# Side-chain replacements in a minibinder against a Bacteroidota nucleotidyltransferase family protein

Target, a nucleotidyltransferase family protein from Bacteroidota: MSNILLPEFKKMLLLLKKHDVDFLLIGGYAVIYYGYDRVTGDMDIWLDATKDNKIKLCKALNEFGINEESIKKVKKLNFEETHFFYFGQKPQKIDFLTKVNLINFKEAFEMANYFPLQNQQIPVIHYEHLILTKISNKRSKDKTDIEELQRILKYRKNS

Starting binder: GNYEITIITETLEEILQELADALEFLITLWERGGEEVRQLVRRLYKNFLVDVAKLTPDERVQLRQVARDNGIAESRTKRFVREVTQ

A model of the two together, with the target as the first chain:
Amino acid sequence: MSNILLPEFKKMLLLLKKHDVDFLLIGGYAVIYYGYDRVTGDMDIWLDATKDNKIKLCKALNEFGINEESIKKVKKLNFEETHFFYFGQKPQKIDFLTKVNLINFKEAFEMANYFPLQNQQIPVIHYEHLILTKISNKRSKDKTDIEELQRILKYRKNS
Amino acid sequence: GNYEITIITETLEEILQELADALEFLITLWERGGEEVRQLVRRLYKNFLVDVAKLTPDERVQLRQVARDNGIAESRTKRFVREVTQ
Repeated sequence: MSNILLPEFKKMLLLLKKHDVDFLLIGGYAVIYYGYDRVTGDMDIWLDATKDNKIKLCKALNEFGINEESIKKVKKLNFEETHFFYFGQKPQKIDFLTKVNLINFKEAFEMANYFPLQNQQIPVIHYEHLILTKISNKRSKDKTDIEELQRILKYRKNS
Repeated sequence: GNYEITIITETLEEILQELADALEFLITLWERGGEEVRQLVRRLYKNFLVDVAKLTPDERVQLRQVARDNGIAESRTKRFVREVTQ
């Protein structure tokens, strides 16, 4: 993971940890964590949608170098009504989500895996939840997708 | 790099479409999954209901219409709800 992350992405992750932001790494970098060798232009971060977490996030964003006007905009957000915001453009776009459909953040965080980055442990969405997000985004869910999910669930239960 | 935040606000139409897509996903998993998938669907359905509870009664009526417009037969939905909640 450390050799694959762009410098700006490492900086963000370390600042999120420094300020005790509750988050999960999801999307393309989570796919890479689980063994897929792929190019991604985005880092996707799922945030716990609490007021306290928003305060902590704003401190991290300020130290990262987000301008004060943008931080004022984030402070005013209702995370229950605004589920997505971002900065940058590909190949250095960072996406923040406050909602992943059907999955509760605190439950997902309890199941998280971690990878080391310098002196920090970076939380990554669990493989089961990652697969759910991938299948739910397909227009068609065939029998093969569901059988794969069934196998994953049985493996975790029997391990 | 660019340090200005872009905020994306969802419309009601987009919110309802996402909920309808989530409902279809749950129904499909329920119909085609084995025991372990069905237990997962019961947990996911609870989270779906939390999201639906945030809608007004009029918005819930709109959600049902969006689901029908997407091709989710009402009888299929009723069967799913009956089975998943037993």

All structures and binding outcomes here were computed, not measured.

## Design 1

The first replacements were p.Phe25His/p.Gly34Gln. In the binder's first helix, Phe25 lay against target Leu102, Leu132, Ile135, Ser136 and Lys141, while the backbone of loop residue Gly34 hydrogen-bonded to target Gln150.

The design was predicted to bind far worse and could not be placed reliably on the target. Histidine may have been too polar for this largely hydrophobic patch, or the loop may have needed glycine's flexibility.

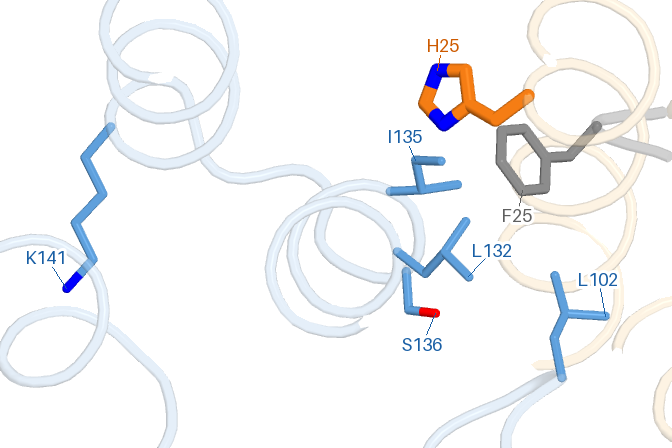
The p.Phe25His site, with the old side chain gray, the new one orange, and target Leu102, Leu132, Ile135, Ser136 and Lys141 blue. Each close-up shows one of several predicted models, with close polar atoms joined by dashes; the discussion ignores those that don't recur across predictions.

## Design 2

In p.Gly33Val/p.Leu40Trp, the loop glycine had only grazed the target, whereas Leu40, in the second helix, had contacted target Leu132, Leu149 and Leu153.

The predicted effect was strongly negative. Trp40 reached the same leucines and Val33 met target Gln150, but binder Gly34 and Glu36 lost their hydrogen bonds to that glutamine. The added bulk possibly displaced the loop.

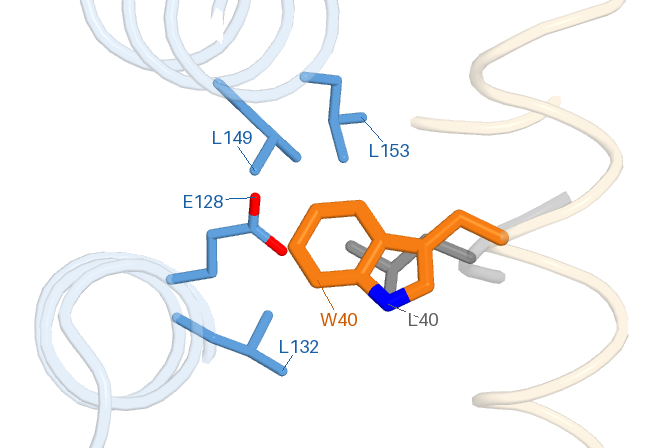
Replacement p.Leu40Trp beside target Leu132, Leu149 and Leu153.

## Design 3

Next, p.Leu26Ile/p.Phe48Met altered one residue in each of the first two helices, both resting on target Leu102.

This design underperformed badly in silico. Both new side chains still touched Leu102, but binder Phe25 and Arg32 lost target Lys141, and binder Leu29 lost target Ile146. Altered shape may have shifted the first helix despite the conserved hydrophobicity.

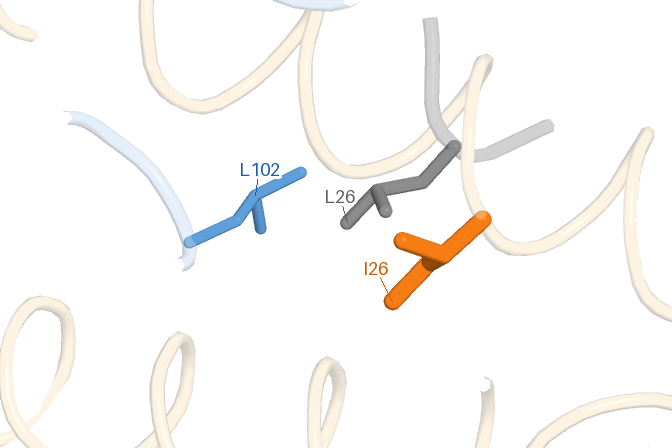
Replacement p.Leu26Ile beside target Leu102.

## Design 4

The pair p.Ala22Gln/p.Glu35Ala changed a first-helix alanine touching target Leu102 and a second-helix glutamate skimming target Gln150.

It was predicted to improve binding and became the running best. Gln22 kept Leu102 and also contacted and hydrogen-bonded to target Asn101, while Ala35 remained peripheral. Glutamine's longer reach may have helped, although its contribution was not isolated.

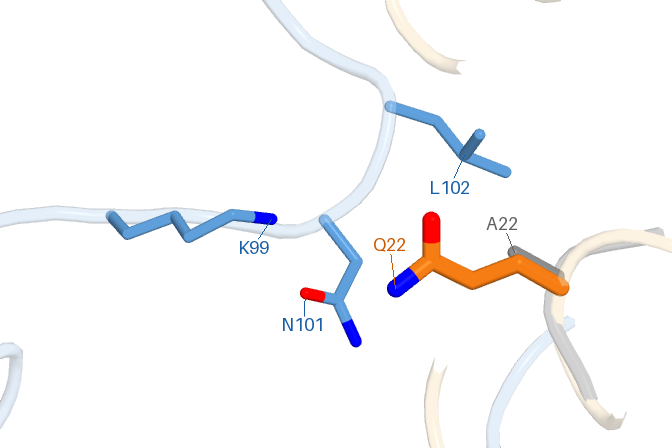
Replacement p.Ala22Gln with target Lys99, Asn101 and Leu102.

## Design 5

With p.Ile7Leu/p.Leu29Phe, the changes fell on a strand residue touching target Leu77 and a first-helix residue touching target Ile146 and Leu149.

Predicted binding was much worse. Leu7 added target Phe85, and Phe29 added target Ile135, Lys141 and Asp145. However, binder Phe25 lost target Leu132, and the hydrogen bond from binder Gly34 to target Gln150 disappeared. The larger ring perhaps crowded its neighbours.

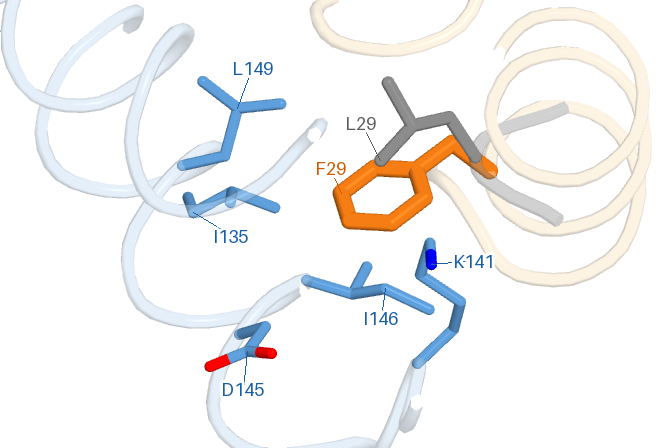
Replacement p.Leu29Phe among target Ile135, Lys141, Asp145, Ile146 and Leu149.

## Design 6

The replacements p.Glu4Trp/p.Glu13Pro removed two glutamates. Glu4, in the N-terminal loop, had brushed the target around Asn67 and Ser70; Glu13, in the first helix, had no persistent contact.

The predicted effect was neutral, leaving Design 4 the running best. Trp4 settled against target Asn67 and Glu69, and Pro13 stayed clear of the target. Either the new packing mattered little or proline offset it.

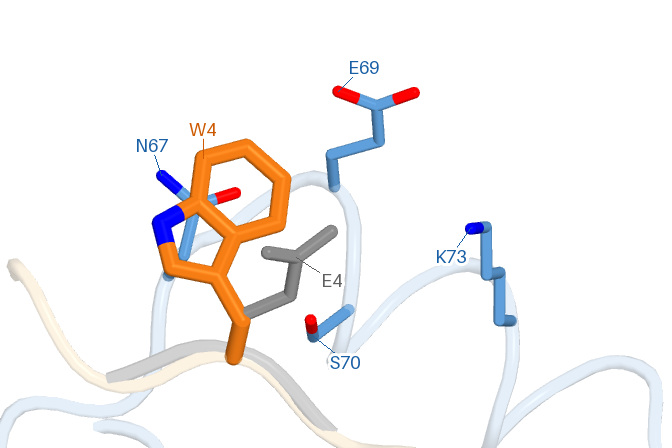
Replacement p.Glu4Trp with target Asn67, Glu69, Ser70 and Lys73.

## Design 7

In p.Asn2Lys/p.Leu29Met, the N-terminal asparagine had no lasting partner, while the leucine had touched target Ile146 and Leu149.

The pair was predicted to impair binding. Lys2 formed a backbone hydrogen bond with target Gly65, but Met29 made no stable contact, and binder Glu36 and Leu40 lost packing. Flexible methionine may have supported this region less well than leucine.

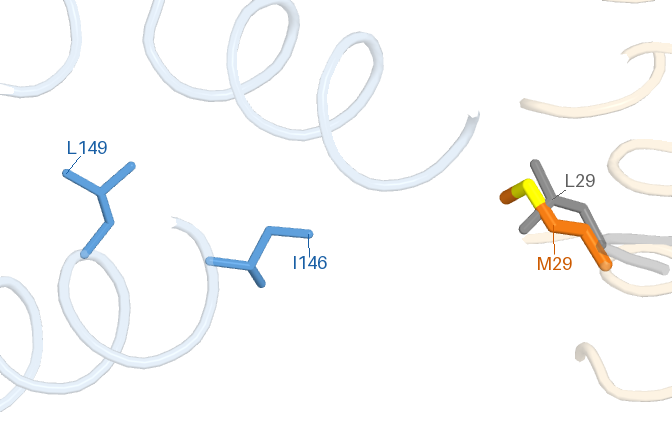
Replacement p.Leu29Met with target Ile146 and Leu149.

## Design 8

The combination p.Glu4Trp/p.Arg43Thr revisited the loosely engaged Glu4 and replaced a second-helix arginine lying near target Arg156.

It outperformed the running best in silico and took its place. Trp4 again met target Asn67 and Glu69, while Thr43 only grazed target Glu107. Because Trp4 had brought no net gain in Design 6, relief of repulsion between the arginines was a plausible, though unisolated, cause.

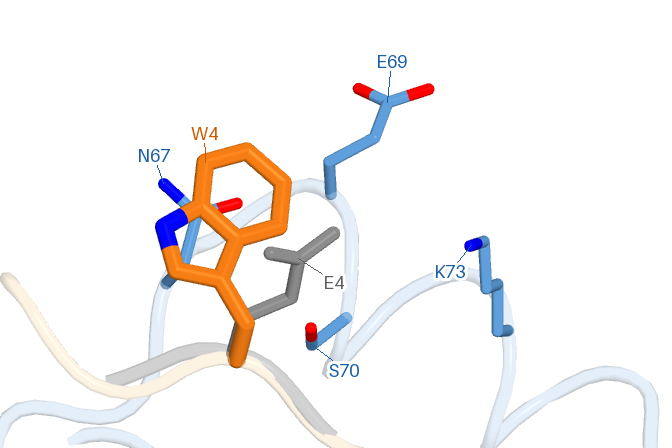
Replacement p.Glu4Trp near target Asn67, Glu69, Ser70 and Lys73.

## Design 9

The set p.Tyr3Phe/p.Trp4Gln/p.Phe25Arg/p.Val37Leu spanned both ends of the interface. Tyr3 had touched target Phe64, Ile66 and Phe87, with a backbone bond to Asn67, which Trp4 also contacted. Phe25 had covered its hydrophobic patch, and Val37, in the second helix, had engaged target Leu149 and Gln150.

These changes were predicted to destabilize the complex severely. Phe3 spread across more target residues and Gln4 bonded to the backbone of target Gly88, but binder Ile5 lost several contacts. Arg25 formed a salt bridge with target Asp145 while abandoning Leu102 and Leu132, and Leu37 lost target Gln150. The new interactions apparently could not repay these losses.

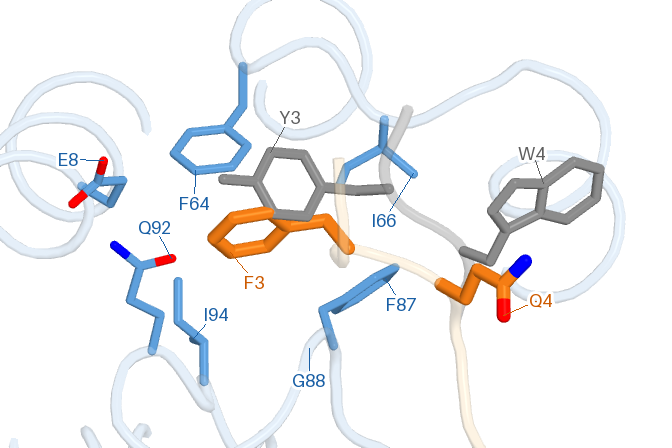
Replacements p.Tyr3Phe/p.Trp4Gln with target Phe64, Ile66, Phe87 and Gly88.

## Design 10

In p.Phe25Leu/p.Val37Phe, the ring spanning target Leu102 to Lys141 was exchanged, along with the valine beside target Leu149 and Gln150.

The design was predicted to bind worse. Leu25 retained only target Ile135. Phe37 added target Leu153, but the hydrogen bonds from binder residues 34, 36 and 37 to target Gln150 were lost. Leucine was possibly too small at one site and phenylalanine too large at the other.

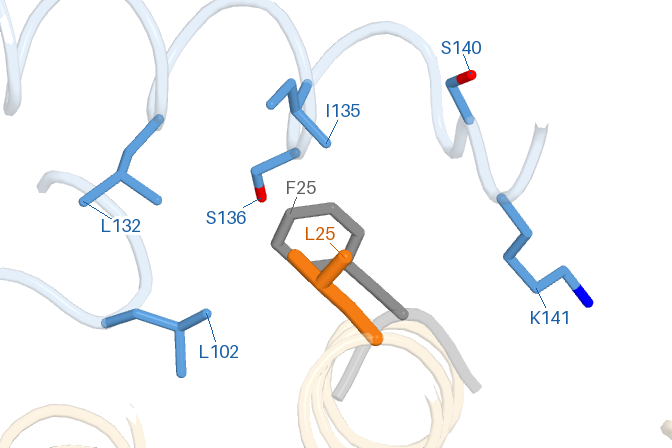
Replacement p.Phe25Leu among target Leu102, Leu132, Ile135, Ser136 and Lys141.

## Design 11

The replacements p.Thr6Ser/p.Ile7Arg/p.Phe25Gln/p.Val37Pro changed the same two helical positions and two strand residues. Thr6 had paired with the backbone of target Tyr86, and Ile7 had touched target Lys73, Leu77 and Phe85.

The predicted effect was strongly negative, with no dependable binding pose. Polar side chains at hydrophobic sites could have been responsible, as could proline, which lacks a backbone hydrogen-bond donor.

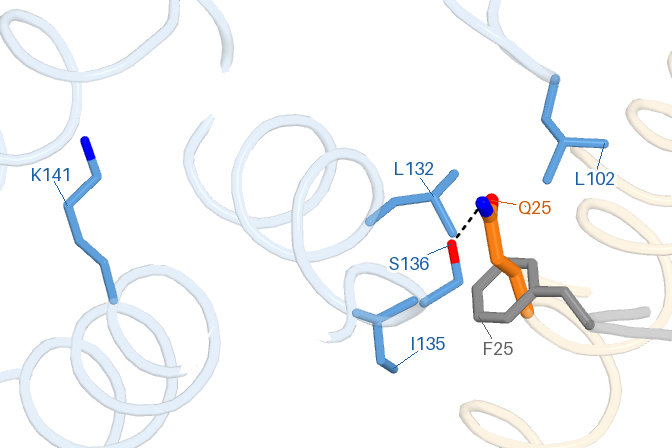
The p.Phe25Gln site with target Leu102, Leu132, Ile135, Ser136 and Lys141.

## Design 12

In p.Gly1Asn/p.Trp4Lys/p.Gln22Asp/p.Leu44Met, Gly1 had skimmed target residues 65–67 and Trp4 had touched target Asn67 and Glu69. Gln22 had engaged target Asn101 and Leu102, and second-helix Leu44 had contacted target Leu102 and Leu132.

Predicted binding was essentially unchanged, so Design 8 remained the running best. Asn1 and Lys4 made only glancing contacts, Asp22 kept its packing without the hydrogen bond, and Met44 reached both leucines. Neither the tryptophan nor that bond therefore appeared essential.

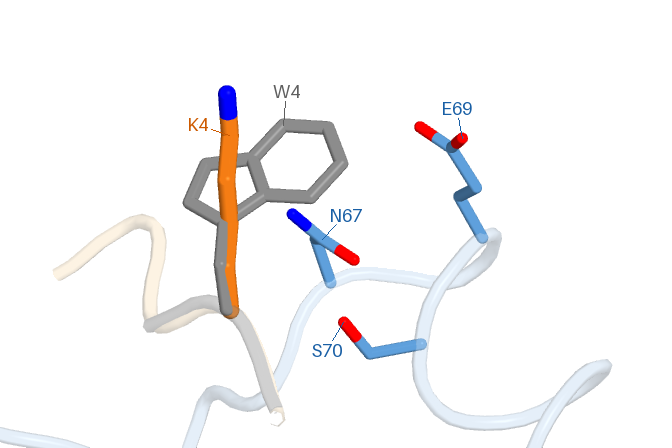
Replacement p.Trp4Lys beside target Asn67, Glu69 and Ser70.

## Design 13

The pair p.Phe25Ile/p.Glu36Gln replaced the ring on the hydrophobic patch and a second-helix glutamate that hydrogen-bonded to target Gln150 and lay along Leu153 and Lys154.

It underperformed in silico. Ile25 touched only target Ser136 and Lys141. Gln36 kept the hydrogen bond, but binder Val37 lost its own to Gln150. Poorer hydrophobic coverage and the loss of negative charge near a target lysine may both have contributed.

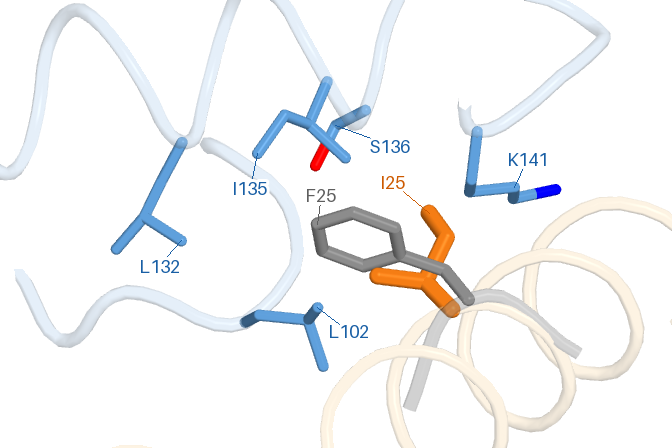
Replacement p.Phe25Ile among target Leu102, Leu132, Ile135, Ser136 and Lys141.

## Design 14

With p.Gln22His/p.Glu36Gln, the same glutamate changed alongside the glutamine that hydrogen-bonded to target Asn101.

The combination was predicted to impair binding. His22 kept its packing but not the bond. Gln36 bonded to the backbone of target Lys154 instead of to Gln150, which binder Val37 also stopped hydrogen-bonding. This second decline with Gln36 suggested a preference for glutamate.

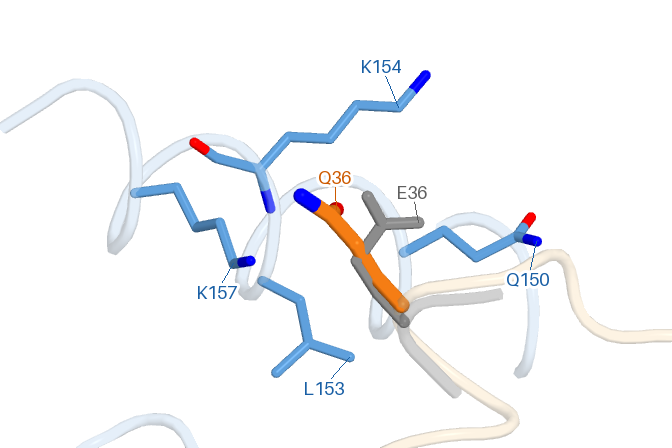
Replacement p.Glu36Gln with target Gln150, Leu153, Lys154 and Lys157.

## Design 15

In p.Gln22Asn/p.Leu29Met, the old residues had contacted target Asn101 and Leu102, and target Ile146 and Leu149, respectively.

The predicted effect was negative. Asn22 preserved the hydrogen bond and Met29 kept both partners, though binder Glu36 and Val37 loosened their hold on target Gln150. The local contacts explained little, but Met29 had also accompanied the decline in Design 7.

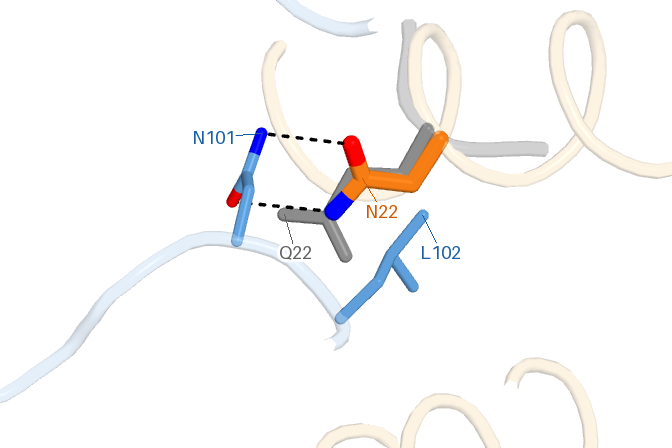
Replacement p.Gln22Asn beside target Asn101 and Leu102.

## Design 16

The pair p.Ile5Tyr/p.Leu26Met altered a loop residue nestled among target Ile66, Ser70, Val74, Phe85 and Phe87, and a helical residue touching target Leu102.

It was predicted to bind far worse, and its position on the target was uncertain. Tyrosine was probably too large and polar for the isoleucine pocket, although Met26 could have contributed.

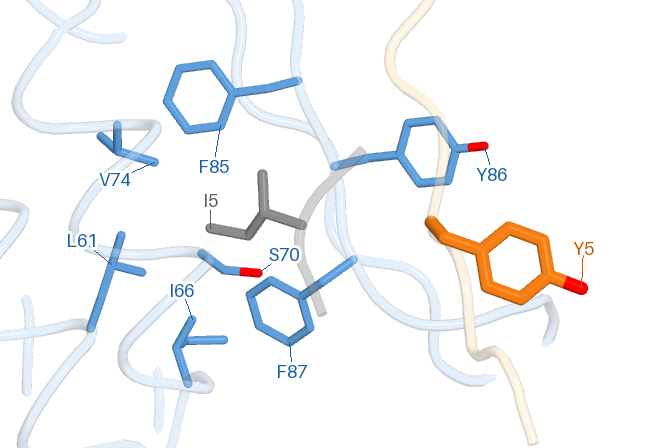
Replacement p.Ile5Tyr, laid onto the earlier design's pose, with target Ile66, Ser70, Val74, Phe85 and Phe87.

## Design 17

In p.Glu10Lys/p.Thr28Val/p.Arg32Asp/p.Val41Thr, loop residue Glu10 had grazed target His83, and second-helix Val41 had no regular partner. In the first helix, Thr28 had skimmed target Lys141 and Ile146, while Arg32 had touched Ile146 and hydrogen-bonded to the Lys141 backbone.

The set was predicted to stabilize the complex and became the running best. Lys10 and Thr41 made no persistent contacts, Val28 stayed marginal, and Asp32 kept only target Ile146. Binder Glu36 gained target Lys157, while binder Leu29 lost target Leu149. Aspartate may have suited the nearby target lysines better than arginine, but no single replacement could be credited.

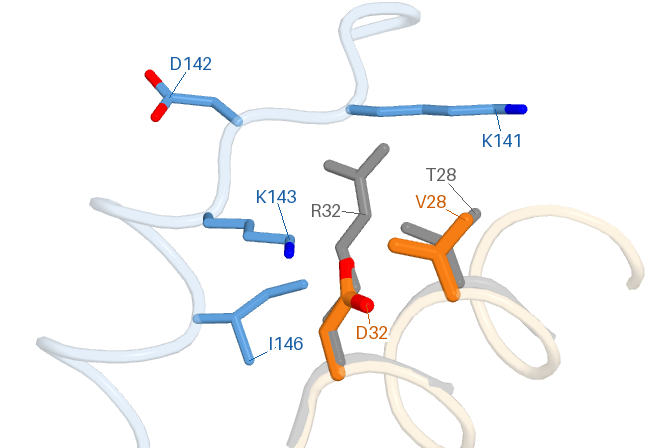
Replacements p.Arg32Asp/p.Thr28Val near target Lys141, Asp142, Lys143 and Ile146.

## What the predictions favored

Design 17, carrying the replacements from Designs 4 and 8 as well as its own, was the overall best. It was predicted to bind far better than the starting binder, with a confidently modelled interface.

Final binder: GNYWITIITKTLEEILQELADQLEFLIVLWEDGGAEVRQLTRTLYKNFLVDVAKLTPDERVQLRQVARDNGIAESRTKRFVREVTQ

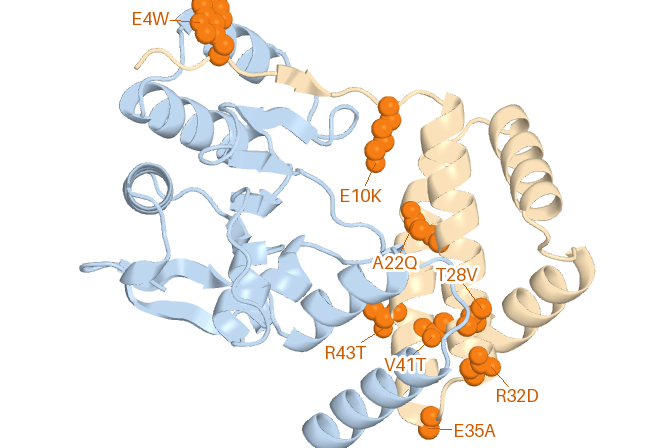
The final complex, with the target pale blue, the binder pale orange and the side chains that differ from the start as orange spheres.

The predictions favored keeping two contact regions intact, although replacements were always tested in groups. In the first, binder Tyr3, Ile5 and Ile7 covered hydrophobic target residues, with compact Ile5 in the pocket, while binder Thr6 and Ile8 paired with the backbone of target Tyr86 and Phe84.

In the second, the binder's helices presented aromatic Phe25 and hydrophobic Leu26, Leu29, Val37, Leu40, Leu44 and Phe48 to target Leu102, Leu132, Ile135, Ile146, Leu149 and Leu153. Binder Gly34, Glu36 and Val37 hydrogen-bonded to target Gln150. At the rim, binder Gln22 bonded to target Asn101, and binder Glu36, Asp51 and Lys54 formed salt bridges with target Lys157, Lys99 and Glu80, respectively.

Predicted gains came with changes at this rim, including removal of binder arginines near basic target residues. The predictions argued against replacing binder Phe25 or Leu29, adding bulk at binder positions 5, 37 or 40, neutralizing binder Glu36, and disturbing the hydrogen bonds to target Gln150.